# Reshaping a nanobody against ribosomal protein bL21

The target was bL21, a protein of the large ribosomal subunit of Dictyoglomus turgidum. Its modelled binding site consisted mostly of strands, with a few adjoining loops, and mixed hydrophobic side chains with polar and charged ones.

Target sequence: MFVVVETGGKQYKVSVGSMVNVEKLKANVGDEVVLDKVLLVGKEDEVIIGQPYVEGAKVIAKVVRQDKYPKVIVFKFKRKKHYRRKYGHRQPYTQLSIKEIVLPH

Starting nanobody (118 residues): ELQLVESGGGLVQAGGSLTVSCAASGRTSGIDMMGWSRQAPGKERELVAVILSSGSTKYADTVKGRFTISRDNAKNTLYLQMNSLKPEDTAMYYCAALFGGRFASSYWGQGTQVTVSG

This is the structural model for those sequences.
């Protein structure tokens, strides 16, 4: 059994026991979070597509880590005075461990 | 890294047909599922059609019988054939590739606009 769940404008195919890095959530490591935007449920040979969500479906996950991806170099240019600007940027993420998938009856 | 580029969108009259394409490049092995989503102005993004690695296809009820998803593995291209188009089908159409298993990840294209007039 798997689901496709949406969080932070992105979608993830997950099962119980999956790990996933999502857009940063406001939560502490060890917290449980609920993802209730379930777009699709796959069960054996059966797939249910939500319209847009599968009502009553949710994913219960535990926050395992709050961190940032490796640094990337971001360039910004301003045309005035030949100005060039260079920044290091590390995208934040929340790592979740999928603990339970709750389906409607 | 996997990149997805949609094309083939445009303006079409109600009742007409259109095919949108999604070219995949880079690392294409290990994809568990591909699909099309759409987002109309002011609405939530919704899944339209999916194709599993097995070749099995599934459709949202709103498009069932009118839309067909297919994949050409030799060209690494996903297609959505849309027939009997309605004004309600007007949306930005996004291609997605989803990797499952122990460490889940997803990739999305930039979308292609489909506008149905009439």
């Amino acid at each position: 059994m798997f689901v496709v769940v949406e969080t932070g404008g992105k979608q993830y195919k997950v099962s119980v026991g999956s790990m996933v890095n999502v857009e940063k959530l406001k939560a502490n490591v060890g917290d449980e979070v609920v993802l209730d935007k379930v777009l699709l449920v796959g069960k054996e040979d059966e797939v249910i597509i939500g319209q847009p969500y599968v009502e009553g479906a949710k994913v219960i996950a535990k926050v395992v880590r709050q961190d940032k991806y490796p640094k990337v170099i971001v360039f910004k240019f301003k045309r005035k005075k030949h100005y060039r600007r260079k920044y290091g940027h590390r995208q934040p993420y929340t790592q979740l461990s999928i603990k339970e998938i709750v389906l409607p009856h | 890294e996997l990149q997805l580029v949609e094309s083939g969108g445009g303006l079409v009259q109600a009742g007409g047909s259109l095919t949108v394409s999604c070219a995949a490049s880079g690392r294409t092995s290990g994809i568990d599922m591909m699909g099309w989503s759409r987002q109309a102005p002011g609405k939530e993004r919704e899944l339209v059609a999916v194709i599993l690695s097995s070749g099995s296809t599934k459709y949202a009820d709103t498009v069932k019988g009118r839309f067909t998803i297919s994949r050409d593995n030799a060209k690494n291209t996903l297609y959505l054939q849309m027939n009997s188009l309605k004004p309600e089908d007007t949306a930005m159409y996004y291609c997605a590739a989803l990797f499952g298993g122990r460490f889940a990840s997803s990739y999305w294209g930039q979308g292609t606009q489909v506008t149905v007039s009439g």

All structures and effects on binding were computed, not measured. Residues are numbered sequentially along each chain, not by an antibody scheme.

In the starting nanobody, CDR1 formed a salt bridge with target Lys13. CDR2 and the nearby framework covered target Leu39, Leu40 and Val47, while CDR3 ran beside target Gln11, Lys13 and Ser18 to Asn21. Each mutant was made from, and compared with, the best design so far, called the parent.

## 1. Y59I and G101T

Introducing Y59I and G101T decreased the nanobody's predicted affinity. In the parent, Tyr59 only grazed target Ile49, and the backbone of Gly101 hydrogen-bonded to target Ser18. Threonine may have restricted a loop shape that glycine allowed, but the mutant could not be placed reliably on the target, and neither replacement could be singled out.

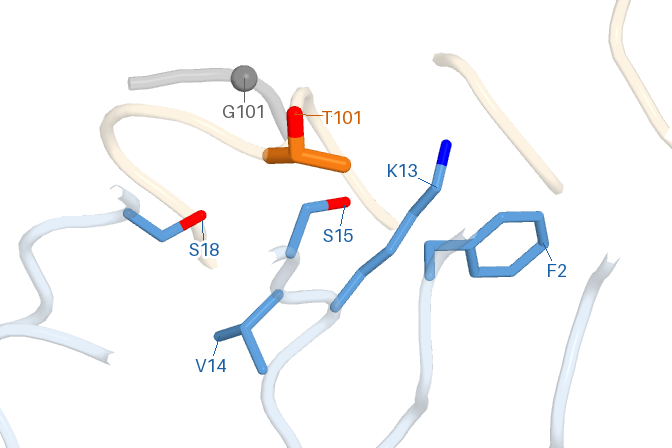
G101T near target Lys13, Ser15 and Ser18, with the old side chain in gray, the new one in orange and target residues in blue. These views use one predicted model apiece and draw its polar contacts as dashes; the text counts only contacts that most of the models share.

## 2. D32E, K58Y and L98Y

Here is what D32E, K58Y and L98Y did together: they greatly raised predicted affinity. In CDR1, Glu32 preserved the salt bridge to target Lys13. In CDR2, Tyr58 lay against target Glu46 as well as Val47, which lysine had already touched. In CDR3, Tyr98 stayed against target Lys13 and traded leucine's contact with Val4 for a hydrogen bond to Gln11.

Tyrosine offers a broad ring and a polar tip, which plausibly suited this mixed surface, although the credit could not be divided here. This mutant became the parent.

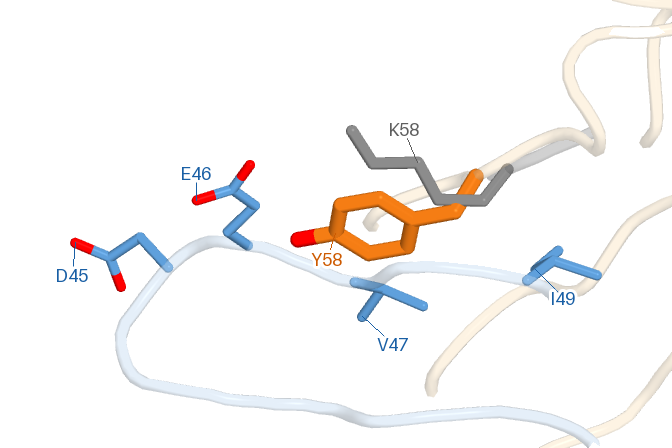
K58Y beside target Asp45, Glu46, Val47 and Ile49.

## 3. V50R and Y98L

For the mutant carrying V50R and Y98L, predicted binding was far weaker than the parent's, and no dependable complex emerged. Val50 had rested on target Leu40, an unlikely partner for a long, charged arginine. Leucine at 98 could not supply tyrosine's hydrogen bond to target Gln11. Either change could have contributed.

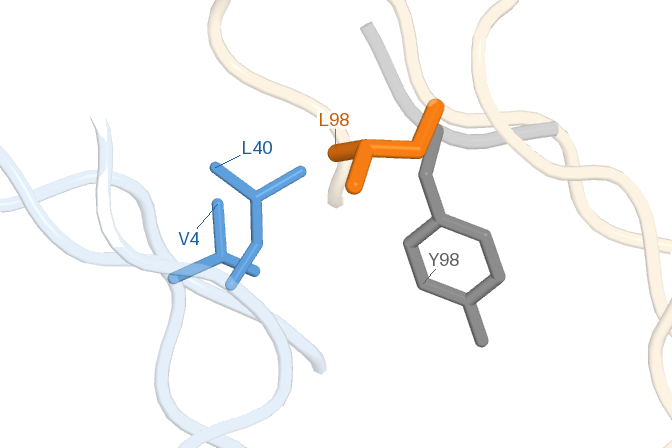
Y98L near target Val4 and Leu40, with the parent laid onto the mutant's pose.

## 4. Y98W

The effect of Y98W on modelled target engagement was a reduction. Tryptophan touched more of the target, adding Val4 and Tyr12 to Lys13, but its hydrogen bond went to the backbone of Gln11 instead of the side chain. Nanobody Glu32, Met33 and Ala60 each lost packing, suggesting that the larger ring fitted at the expense of other positions.

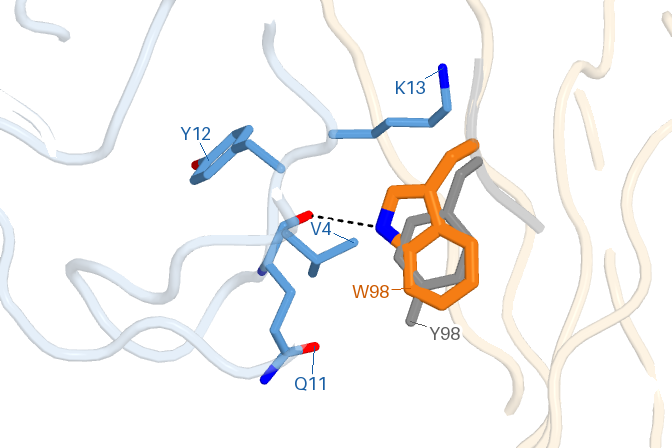
Y98W among target Val4, Gln11, Tyr12 and Lys13.

## 5. Y58V

Introducing Y58V probably decreased predicted affinity. Valine kept the contact with target Val47 and reached Ile49, but gave up Glu46. Nanobody Met33 and Leu47 also lost their contacts with target Leu40 and Leu39, respectively. A short, branched side chain may have been unable to span the surface that the ring covered.

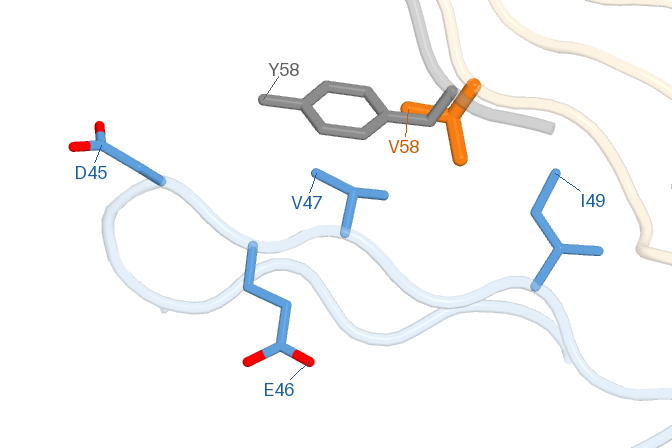
Y58V beside target Glu46, Val47 and Ile49.

## 6. Y58K, A104S and S106N

Together, Y58K, A104S and S106N sharply lowered predicted affinity. Lys58 retained target Val47 but lost Glu46. Ser104 gained a hydrogen bond to the backbone of target Lys13 while losing alanine's packing against Val20. Asn106, like the serine before it, bonded to the backbone of target Gln11. The added polar contact apparently did not make up for the lost packing.

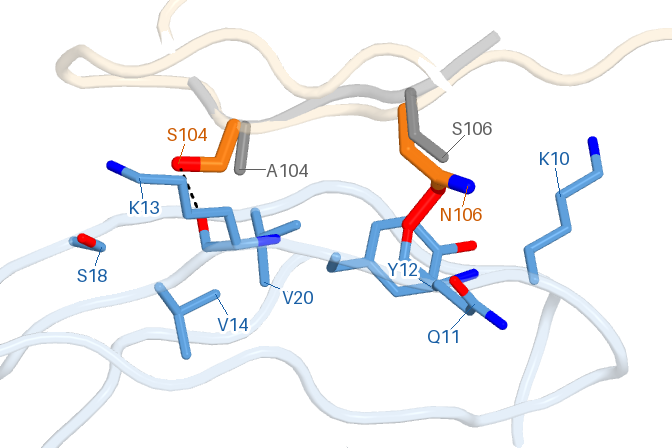
A104S and S106N near target Gln11, Tyr12, Lys13 and Val20.

## 7. V50L, Y58F and Y59I

The mutant combining V50L, Y58F and Y59I was predicted to bind far more weakly than the parent. The original CDR2 residues had met target Leu40, Glu46 and Val47, and brushed Ile49. Leucine added bulk, phenylalanine removed a hydroxyl and isoleucine replaced a ring, but without a trustworthy pose the contacts could not explain the loss.

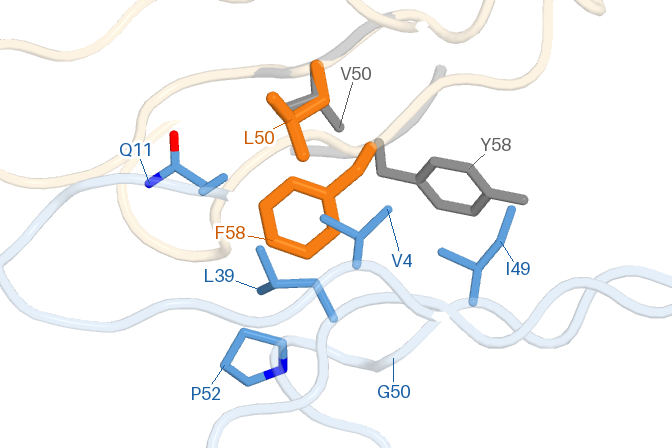
Y58F and V50L near target Leu39, Ile49 and Pro52, with the parent laid onto the mutant's pose.

## 8. A104S

With A104S alone, modelled engagement was comparable to the parent's. Serine kept the backbone pairing with target Met19 and the contact with Val20, and added a hydrogen bond to the backbone of Lys13. Such a bond may gain little when the hydroxyl must first shed water. Ala104 was retained, though serine by itself did not account for the decline in mutant 6.

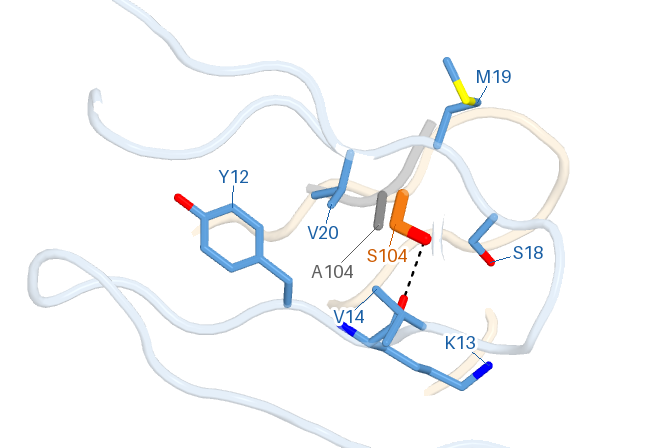
A104S near target Lys13, Met19 and Val20.

## 9. F103Q

Introducing F103Q left predicted affinity essentially unchanged. Glutamine lay against target Met19, as phenylalanine had, and added hydrogen bonds to Asn21 and Gln95. Meanwhile, nanobody Tyr58 lost touch with target Glu46. The gains and losses may have cancelled, and the replacement was not kept.

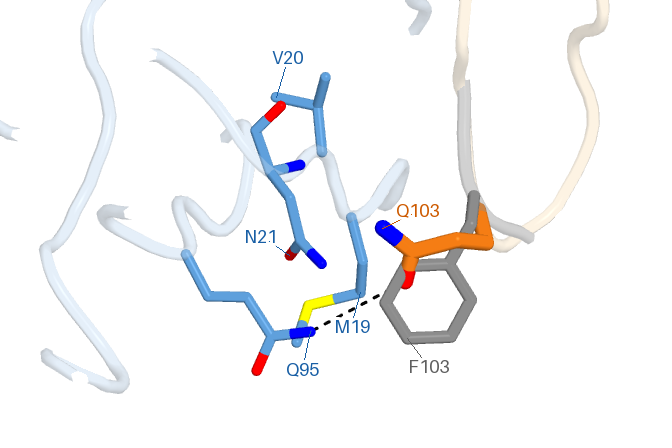
F103Q beside target Met19, Val20, Asn21 and Gln95.

## 10. F103Y

Here is what F103Y did: it kept predicted affinity about the same. Either ring rested on target Met19, and the added hydroxyl found no hydrogen-bond partner on the target. Position 103 thus seemed tolerant in this loop arrangement, and the parent stayed as it was.

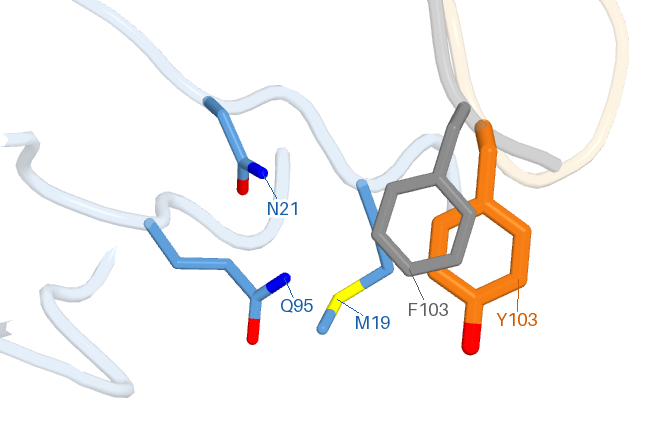
F103Y beside target Met19, Asn21 and Gln95.

## 11. Y58K

For the single Y58K mutant, predicted binding was weaker than the parent's. Lysine touched target Val47 but neither packed against Glu46 nor formed a salt bridge with it, despite their opposite charges. Nanobody Met33 and Ala60 also parted from target Leu40 and Ile49. This reversion isolated position 58, supporting a share for Tyr58 in the gain of mutant 2.

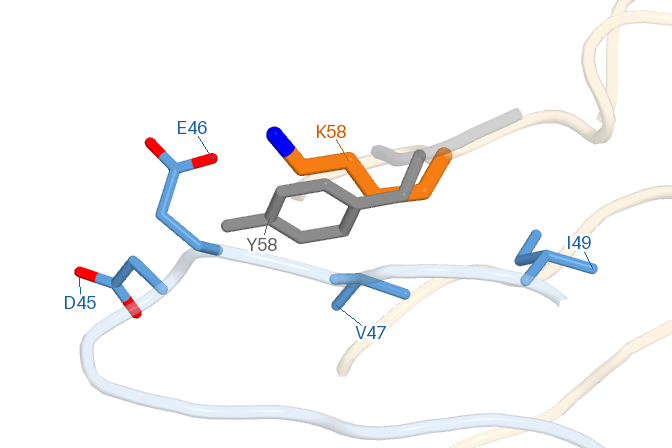
Y58K beside target Asp45, Glu46 and Val47.

## 12. M33W

The effect of M33W on modelled engagement was a large reduction. Met33, in CDR1, had contacted both target Lys13 and Leu40. Methionine is slender and flexible, so a rigid indole may have been too bulky for that space. The mutant gave no reliable pose in which to check this.

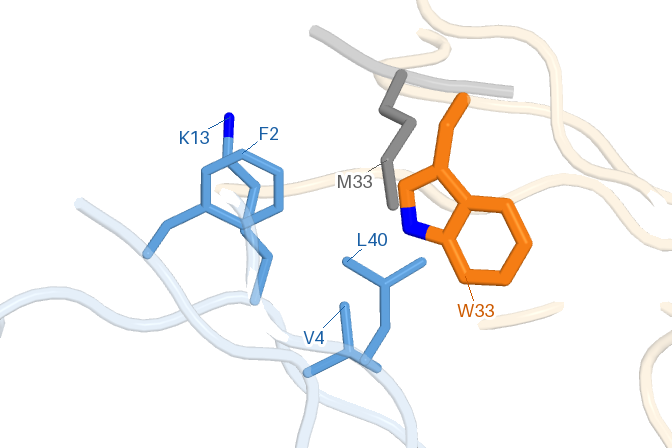
M33W among target Phe2, Val4, Lys13 and Leu40.

## 13. V50M and A104W

Introducing V50M and A104W greatly decreased predicted affinity and left the nanobody's placement uncertain. Val50 had sat against target Leu40, while Ala104 touched target Val20 and paired its backbone with Met19. Both replacements enlarged small residues lying close to the target, so crowding at either site was a plausible cause.

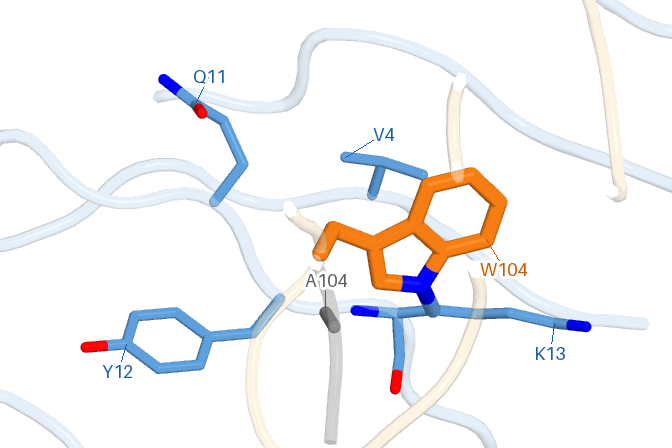
A104W near target Val4, Gln11, Tyr12 and Lys13, with the parent laid onto the mutant's pose.

## 14. V50F, Y58V and Y98E

In combination, V50F, Y58V and Y98E lowered predicted affinity steeply, with no convincing complex. They removed the rings that had met target Glu46, Val47, Gln11 and Lys13, and enlarged the residue facing Leu40. Every larger residue tried at position 50 had accompanied a large loss, though always alongside other replacements.

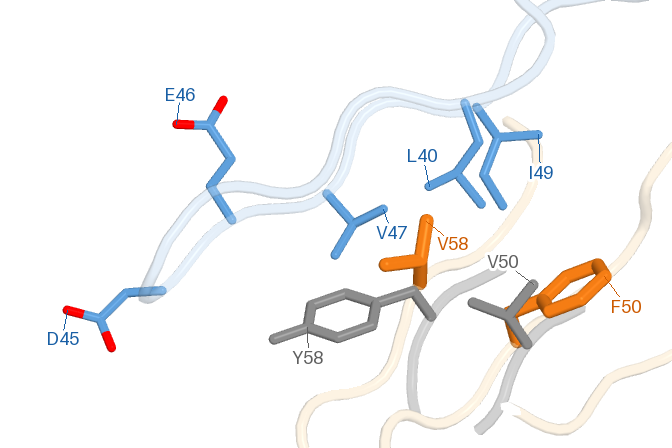
Y58V and V50F near target Leu40, Glu46, Val47 and Ile49.

## 15. R102L and F103Y

The mutant carrying R102L and F103Y was predicted to bind more strongly than the parent. Arg102 had paired its backbone with target Met19. Leu102 paired with target Asn21 instead and nestled against Met19, Val20, Asn21 and Gln95, while the ring at 103 moved from target Met19 to Tyr69. Further along CDR3, Ala104 lost its bond to target Met19, Ser105 met target Tyr12, and Ser106 paired backbones with target Gln11.

The loop appeared to have shifted along the target strand. Since F103Y alone had been neutral, the gain likely came from leucine or from the pair together. Both were carried forward in the new parent.

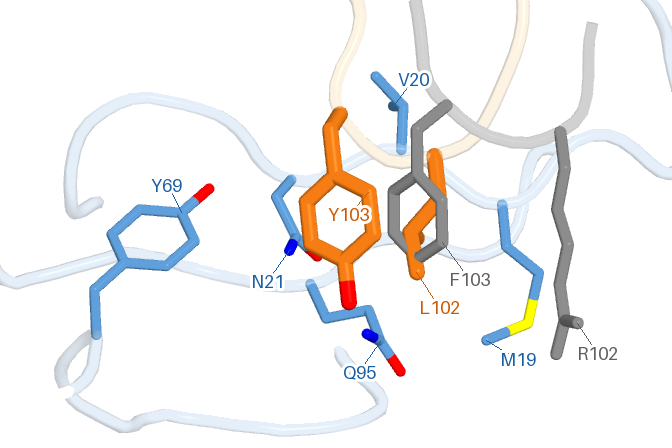
R102L and F103Y near target Met19, Asn21, Tyr69 and Gln95, with the parent laid onto the mutant's pose.

## 16. S106A

The effect of S106A on modelled engagement was an improvement. Alanine kept both the packing and the backbone pairing with target Gln11, neither of which needed a hydroxyl. Nanobody Ser105 gained contact with target Lys10, and nanobody Ala60 with target Ile49. Dropping an unused polar group may have let the loop settle, though the unchanged contacts at 106 did not explain the gain. This mutant became the parent.

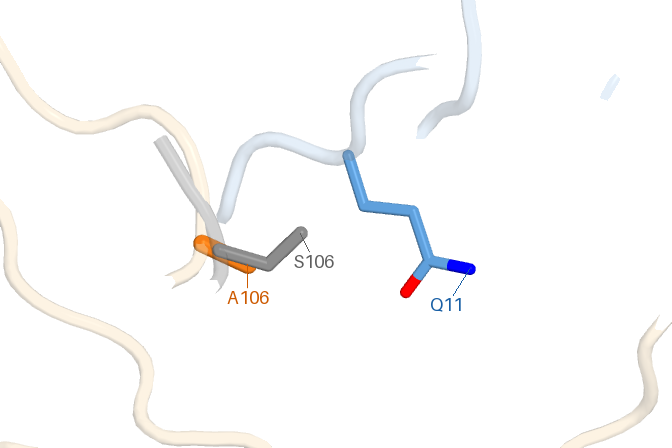
S106A beside target Gln11.

## 17. L102D and A104S

Introducing L102D and A104S left predicted affinity about the same. Aspartate gave up leucine's extensive contacts and only skimmed target Met19, while position 104 had little contact before or after. New backbone bonds, from nanobody Gly101 to target Lys13 and from nanobody Tyr103 to target Met19, suggested that the loop had compensated by rearranging. Neither replacement was kept.

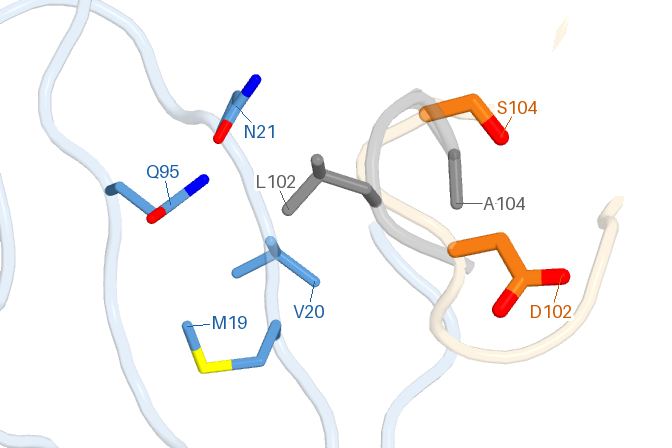
L102D and A104S with target Met19, Val20, Asn21 and Gln95.

## 18. Y58I

Here is what Y58I did: it lowered predicted affinity. Like valine earlier, isoleucine touched target Val47 and Ile49 but missed Glu46, and nanobody Met33 again lost target Leu40. Hydrophobicity alone seemed a poor substitute for the reach and flat face of tyrosine.

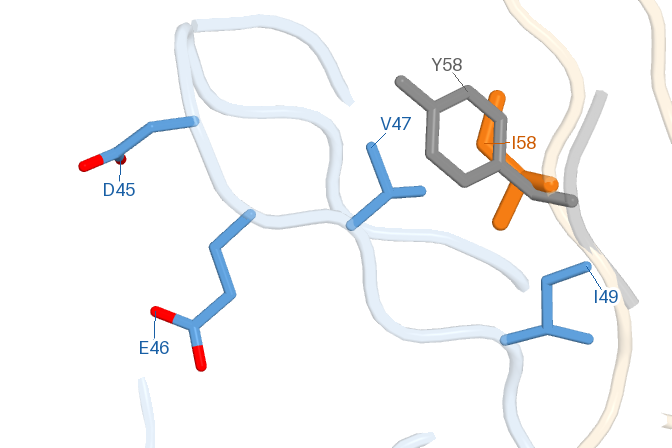
Y58I beside target Glu46, Val47 and Ile49.

## What the target wants from a binder

The best design was mutant 16, which carried D32E, K58Y, L98Y, R102L, F103Y and S106A. Its predicted binding was far better than that of the starting nanobody, and its interface was modelled with confidence.

Final sequence: ELQLVESGGGLVQAGGSLTVSCAASGRTSGIEMMGWSRQAPGKERELVAVILSSGSTYYADTVKGRFTISRDNAKNTLYLQMNSLKPEDTAMYYCAAYFGGLYASAYWGQGTQVTVSG

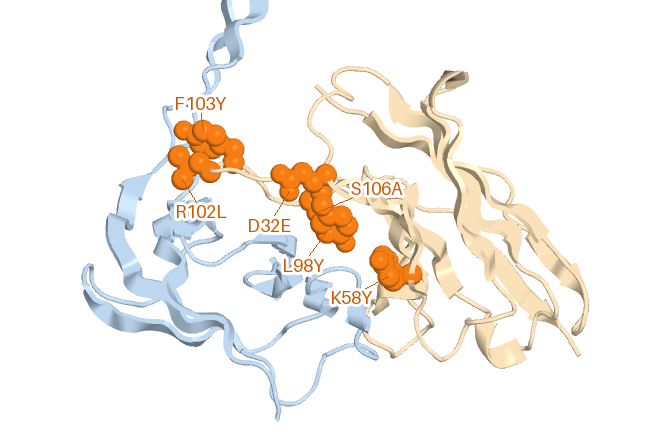
The final complex, with the target in pale blue, the nanobody in pale orange and the side chains that differ from the start as orange spheres.

The predictions favored tyrosine at two nanobody positions. Tyr58 spanned target Glu46 and Val47, and outperformed lysine, isoleucine and probably valine. Tyr98 lay against target Val4 and Lys13, hydrogen-bonded to Gln11, and outperformed tryptophan. An acidic residue at 32 maintained the salt bridge to target Lys13, although glutamate was never compared with aspartate in isolation.

Over target Leu39, Leu40 and Ile49, the favored design kept the nanobody's nonaromatic hydrophobic residues Met33, Leu47, Val50 and Ala60. In CDR3, the predictions favored backbone pairing with the target's strands, with Leu102 and Tyr103 together and a small alanine at 106. That loop was adaptable, since an arrangement with Asp102 and Ser104 did about as well.

The predictions argued against tryptophan at 33 and against replacing Tyr58 or Tyr98. Larger residues at 50, isoleucine at 59 and tryptophan at 104 were also suspect, though tested only in combinations. Extra side-chain hydrogen bonds at 103 or 104 brought no predicted gain on their own.